User: How can a nanobody grip a site that mixes aromatic and aliphatic side chains with acidic groups and exposed backbone? The target is an archaeal DUF5678 domain-containing protein.

Target: MSETLFEEHERNSEWFKKNYQHLVEKYDGMFVAIHKQEIIAFDEDPGKLRGKILARGLNPMTVMVEYVSKKPLEFIL

Starting nanobody: QLQLVESGGGLVQAGGSMRLSCAASRNIAYYIVGWHRQAPGKQRELVAKILGSTIYYADSVKGRFTISRDNTKNTVYLQMNSLKVEDTAVYYCAAKRPKKKDAYWGQGTQVTVSS

Folding the sequences together gives this model.
Amino acid sequence: MSETLFEEHERNSEWFKKNYQHLVEKYDGMFVAIHKQEIIAFDEDPGKLRGKILARGLNPMTVMVEYVSKKPLEFIL
Amino acid sequence: QLQLVESGGGLVQAGGSMRLSCAASRNIAYYIVGWHRQAPGKQRELVAKILGSTIYYADSVKGRFTISRDNTKNTVYLQMNSLKVEDTAVYYCAAKRPKKKDAYWGQGTQVTVSS
């Protein structure tokens, strides 16, 4: 079965929304890399995070990256 | 260095629509990108911002304005509908990384809403 990058991104997005509260408790102030509805890497620095994604042998285009914060986006300066 | 260039501003009648673009000189996927505006005699105010899938709108524009991003073009858009005279301002695009002090600003684009 063929799967588009869009469809997988949507599944990761839904997974992220569902799990946001738990992710905030663990990863506040970090970027997280999501692949197949799991956290596969995290870092405060997006350049280092990209390196971690590549080190796992993953194409960054297949990985969803989100920033996790206890602060609402309104107040992230 | 990150450079931001706004476009799409101009004159529009009240009730009309306009779309602003903010083109970045490099990848902005990991940046908080926002639109701010400054009317004559007023302080600059945040209109909307986006980081990843998370979006914020100021109350004054909620339901009328939509921020979106196309990472393949390094561009952020502001779709402005149901425009009011009070929306008249210079609109600025800004980008920064979370937890970093450095912010990058465009030069602004004038939006004038006539009644």

Reply: It has to cover the greasy surface while giving polar groups partners to replace the water they lose. All structures and outcomes here are computed predictions, not assay results. Numbering runs sequentially along each chain, without an antibody scheme.

User: Binder Y56 packs against target L73 and E74 and hydrogen-bonds to E74. Binder K96 touches target L77 and bonds to its backbone. What is the expected effect of Y56→L with K96→G?

Reply: Binding is expected to diminish, so the start remains the running best. No reliable pose emerges, but both mutations remove hydrogen-bonding side chains, which may explain it.

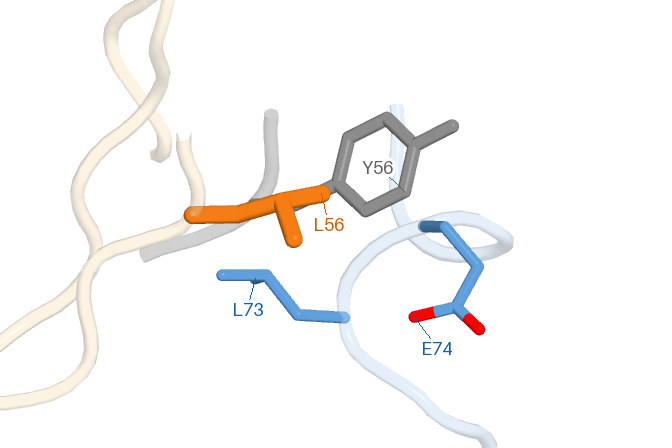
Y56→L beside target L73 and E74, with the old side chain gray, the new one orange and target residues blue. Each close-up shows one of several predicted models, with close polar atoms joined by dashes; the text goes by what most predictions agree on, which may be fewer bonds.

User: Binder S53 hydrogen-bonds to target E66 through both side chain and backbone, while binder K100 has no steady partner. Is S53→H with K100→M an upgrade?

Reply: No, it is a large predicted downgrade, with an uncertain pose. Histidine may not fit where the small serine sits, though neither mutation is isolated.

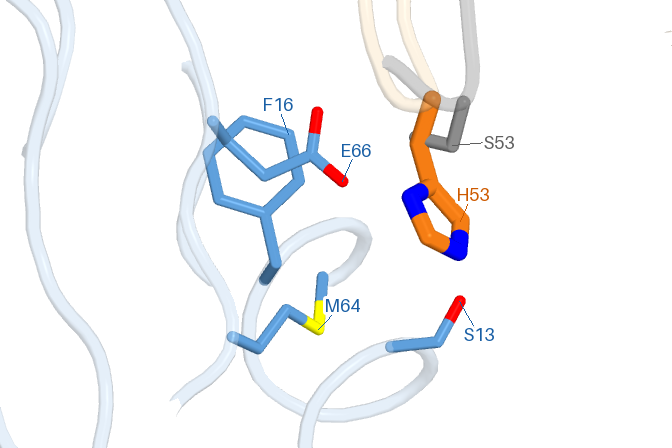
S53→H among target S13, F16, M64 and E66.

User: Claim: Y56→R alone, replacing the tyrosine on target L73 and E74, binds about as well as the running best. True or false?

Reply: False; it is predicted to bind worse. Its placement is unresolved, but a positive charge near the glutamate apparently cannot replace the phenol ring.

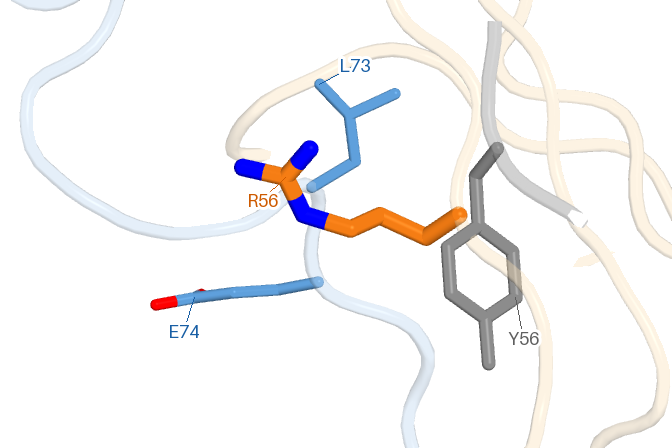
Y56→R near target L73 and E74.

User: Binder I32 touches target L73 and I76, and binder L51 touches target Y67 and L73. Would skipping I32→L with L51→Y mean missing a better binder?

Reply: No, predicted binding falls sharply, leaving no dependable pose. Both replacements are largely hydrophobic, so this patch probably demands a particular shape too.

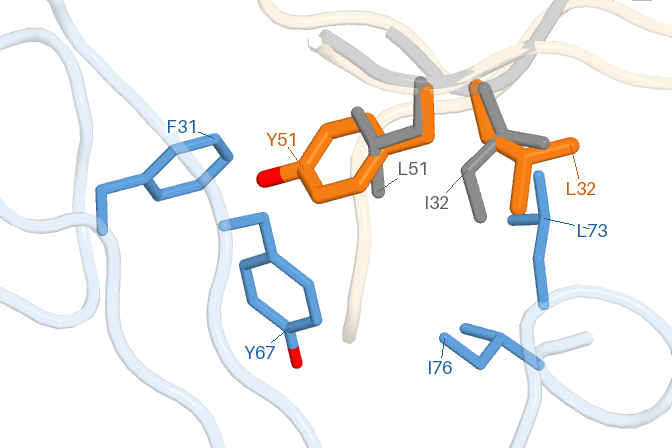
I32→L and L51→Y laid onto the earlier pose, with target F31, Y67, L73 and I76.

User: Binder Y30, in CDR1, rests on target F31, P46 and V65, and binder Y56 on target L73 and E74. What should Y30→I with Y56→K do?

Reply: It is expected to diminish binding greatly. The new contacts are uncertain, but losing both rings plausibly strips packing from two parts of the site.

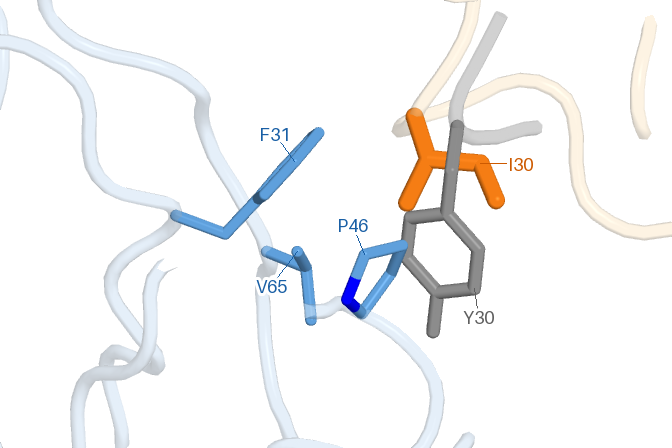
Y30→I beside target F31, P46 and V65.

User: Binder R97, in CDR3, forms a salt bridge with target D45 and touches P46; binder K100 lacks a lasting contact. Is R97→S with K100→F an upgrade?

Reply: No, the prediction is a steep downgrade without a settled pose. Serine cannot keep the charge pair, a likely cost, although the phenylalanine may contribute.

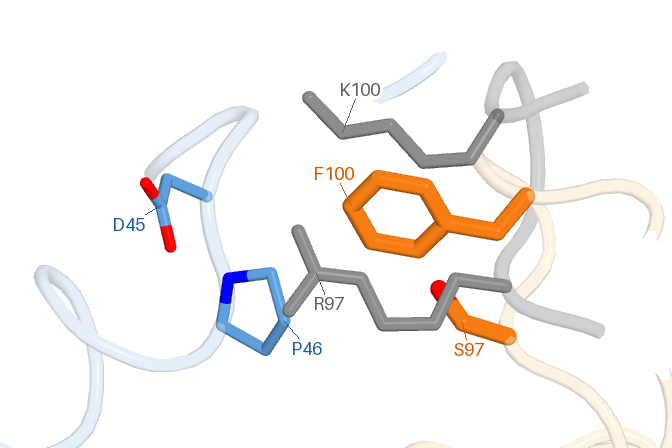
R97→S and K100→F with target D45 and P46.

User: Binder T54 touches target L73, and binder K96 holds target L77. True or false: T54→L with K96→I binds about as well as the running best?

Reply: True, they are predicted to be about equal, and the start stays. The pose shifts: L54 adds target Y67, I96 loses steady contact, and binder K99 gains a backbone hydrogen bond with target L77. Binder I32 and K49 release target L73 and E74, respectively. Gains and losses may cancel.

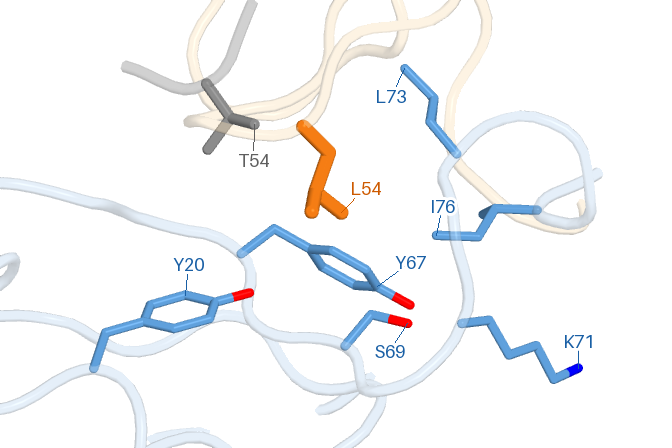
T54→L among target Y20, Y67, S69, K71, L73 and I76.

User: Binder I50 only grazes target L73, while binder Y56 engages target L73 and E74. Would omitting I50→M with Y56→H overlook a better binder?

Reply: No, computed binding declines. There is no trustworthy pose to explain it, though replacing Y56 is again a suspect.

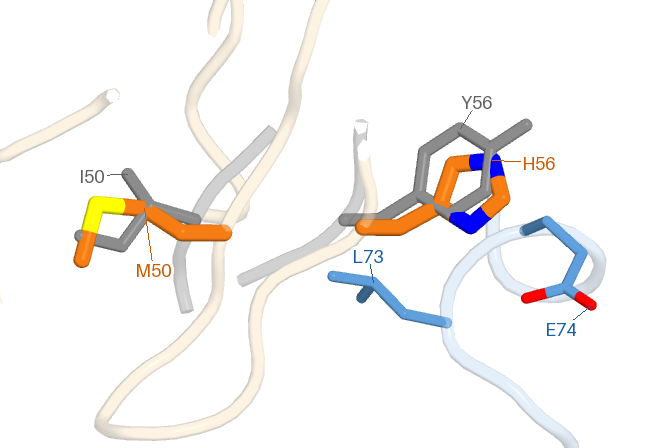
I50→M and Y56→H near target L73 and E74.

User: Binder G52, in CDR2, just brushes target E66. What effect is expected from G52→L?

Reply: It is expected to enhance binding, and this variant becomes the running best. Leucine packs against target F31, V65, E66 and Y67, probably filling space that glycine leaves empty. That seems to outweigh losing binder K49's packing and Y56's hydrogen bond at target E74.

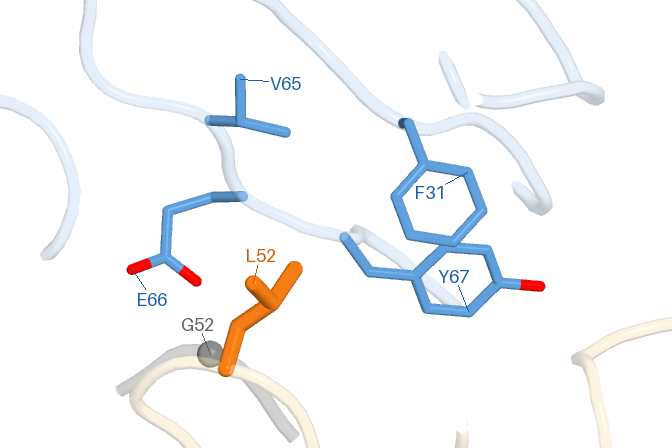
G52→L with target F31, V65, E66 and Y67.

User: With that leucine's contacts in place and binder T54 against target L73, is L52→A with T54→S an upgrade?

Reply: No, it is a predicted downgrade. A52 reaches only target E66, while S54 keeps target L73 and binder K49 regains packing on target E74. Lost hydrophobic coverage at 52 is the likelier cause.

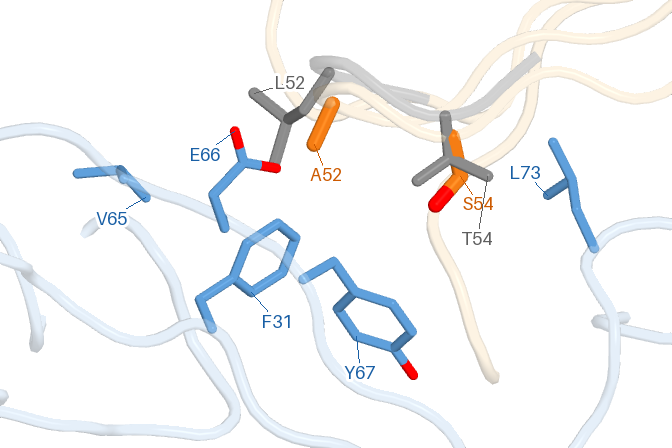
L52→A and T54→S with target F31, V65, E66, Y67 and L73.

User: Claim: Y30→Q, replacing the ring on target F31, P46 and V65, leaves binding about equal. True or false?

Reply: False; modelled binding is far worse. Glutamine still meets target F31 and P46 but loses V65. A flexible amide is probably a poor substitute for a broad ring on this nonpolar patch.

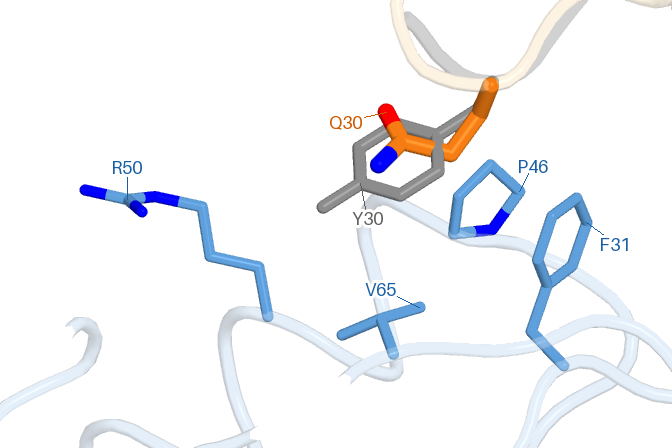
Y30→Q beside target F31, P46, R50 and V65.

User: Binder L52 covers target F31, V65, E66 and Y67, sharing F31 and Y67 with binder P98. Would passing over L52→F with P98→L forfeit a better binder?

Reply: No, binding is predicted to decline. Both positions keep their partners; binder K49 gains packing on target E74, and binder K99 leaves target G29. The contacts explain little, though extra bulk or losing proline's rigidity could matter.

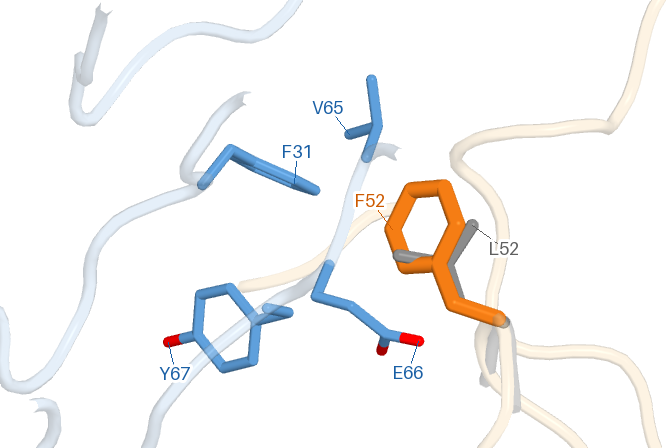
L52→F with target F31, V65, E66 and Y67.

User: Binder L51 now lies against target Y67, and binder P98 against target F31 and Y67. What should L51→V with P98→R do?

Reply: Binding is expected to drop steeply, and the variant cannot be placed reliably. Shortening one side chain while putting a charge on the other may disrupt packing around target Y67.

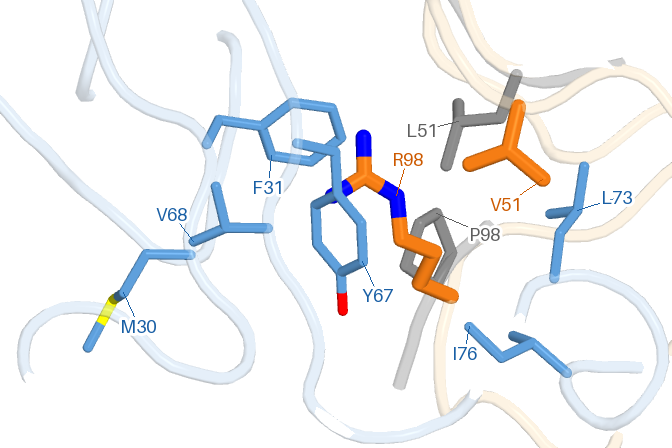
L51→V and P98→R laid onto the earlier pose, with target M30, F31, Y67, V68, L73 and I76.

User: Binder T54 packs against target L73, which binder I55 scarcely reaches. Is T54→M with I55→F an upgrade?

Reply: Yes, it is a predicted upgrade, and both mutations join L52 in the running best. M54 spans target Y67, L73 and I76, and binder Y56 recovers its hydrogen bond to target E74. F55 still only skims target L73. Methionine's flexible, nonpolar reach is a plausible reason, but neither mutation is tested alone.

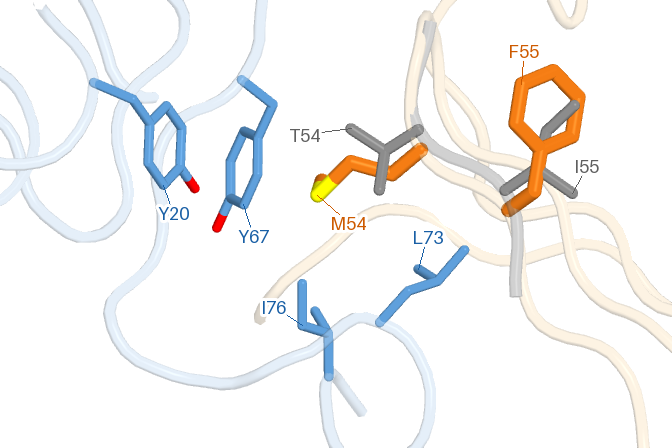
T54→M and I55→F with target Y20, Y67, L73 and I76.

User: True or false: Y56→H alone, replacing the tyrosine that covers target L73 and E74 and bonds to E74, matches this running best?

Reply: False; it is predicted to bind worse. Histidine keeps the packing but loses the bond, perhaps because it is shorter. Binder M54 also loses target I76, while binder K49 gains packing on target E74.

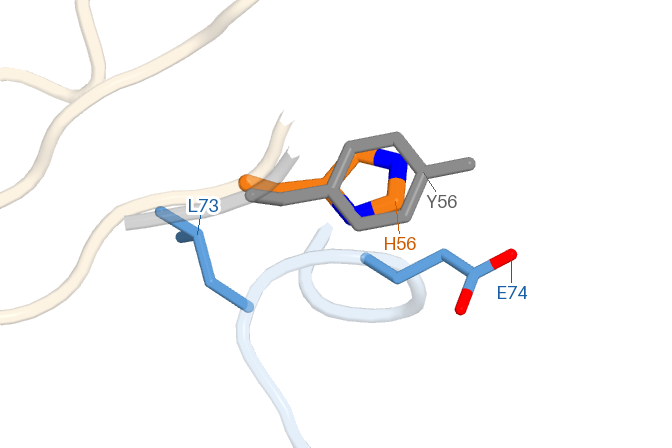
Y56→H beside target L73 and E74.

User: Binder Y30 sits on target F31, P46 and V65, and binder M54 on target Y67, L73 and I76. Would leaving out Y30→N with M54→S mean missing a better binder?

Reply: No, computed binding is far weaker, with no clear pose. Small polar side chains probably leave both hydrophobic patches poorly covered.

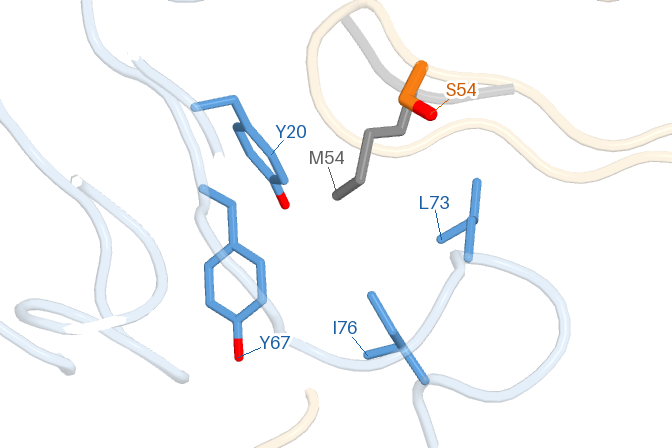
M54→S laid onto the earlier pose, with target Y20, Y67, L73 and I76.

User: Binder L52 now contacts target F31, E66 and Y67, and binder R97 pairs with target D45. What is expected of L52→R with R97→H?

Reply: Binding is expected to diminish greatly. R52 packs against target V65 and E66 and bonds to V65's backbone, but leaves both rings. H97 loses the salt bridge. Binder M54 trades target L73 and I76 for Y20, and binder K99 trades target G29 for Y67. Either mutation could drive the decline.

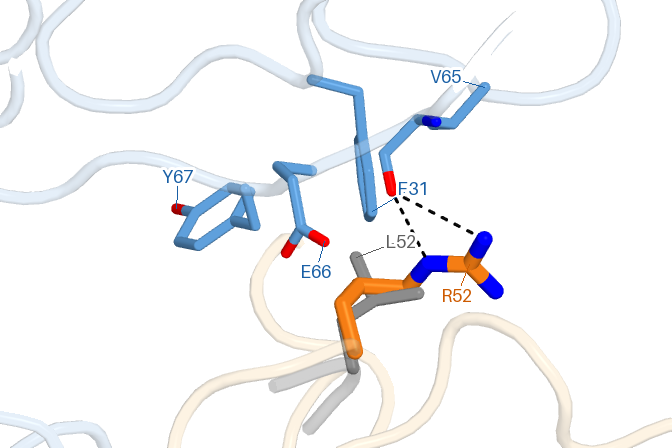
L52→R with target F31, V65, E66 and Y67.

User: Which design ranks highest overall?

Reply: The one carrying G52→L, T54→M and I55→F. It is predicted to bind far better than the start, with moderate confidence in its modelled interface.

Its sequence: QLQLVESGGGLVQAGGSMRLSCAASRNIAYYIVGWHRQAPGKQRELVAKILLSMFYYADSVKGRFTISRDNTKNTVYLQMNSLKVEDTAVYYCAAKRPKKKDAYWGQGTQVTVSS

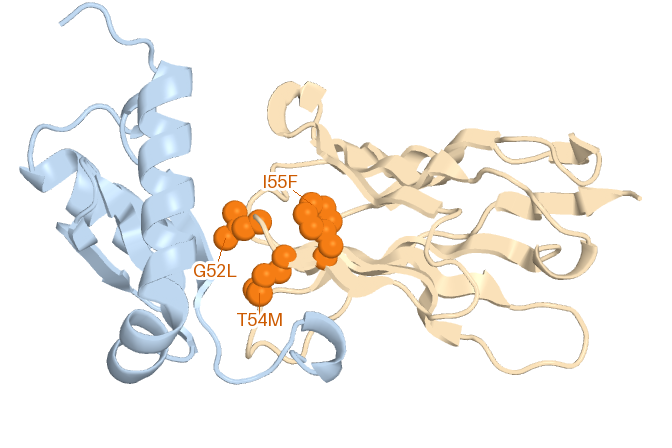
The final complex, with the target pale blue, the binder pale orange and side chains that differ from the start as orange spheres.

User: What does this target want from a binder?

Reply: The predictions favor hydrophobic coverage of target F31, Y67, L73 and I76, with leucine at binder position 52 and a long nonpolar side chain at 54, supported by I32, L51 and P98. The role of binder F55 is unresolved. They also favor tyrosine at 30, over target F31, P46 and V65, and at 56, beside target L73 and E74.

Around this packing, the favored design pairs binder S53, R97 and K99 with target E66, D45 and E44, respectively, while binder K49 and K96 bond to backbone near the target's C-terminus.

The predictions argue against replacing either tyrosine. Less directly, because those mutations come in pairs, they discourage shrinking or charging position 52, enlarging 53, reshaping 32, 51 or 98, and removing arginine from 97.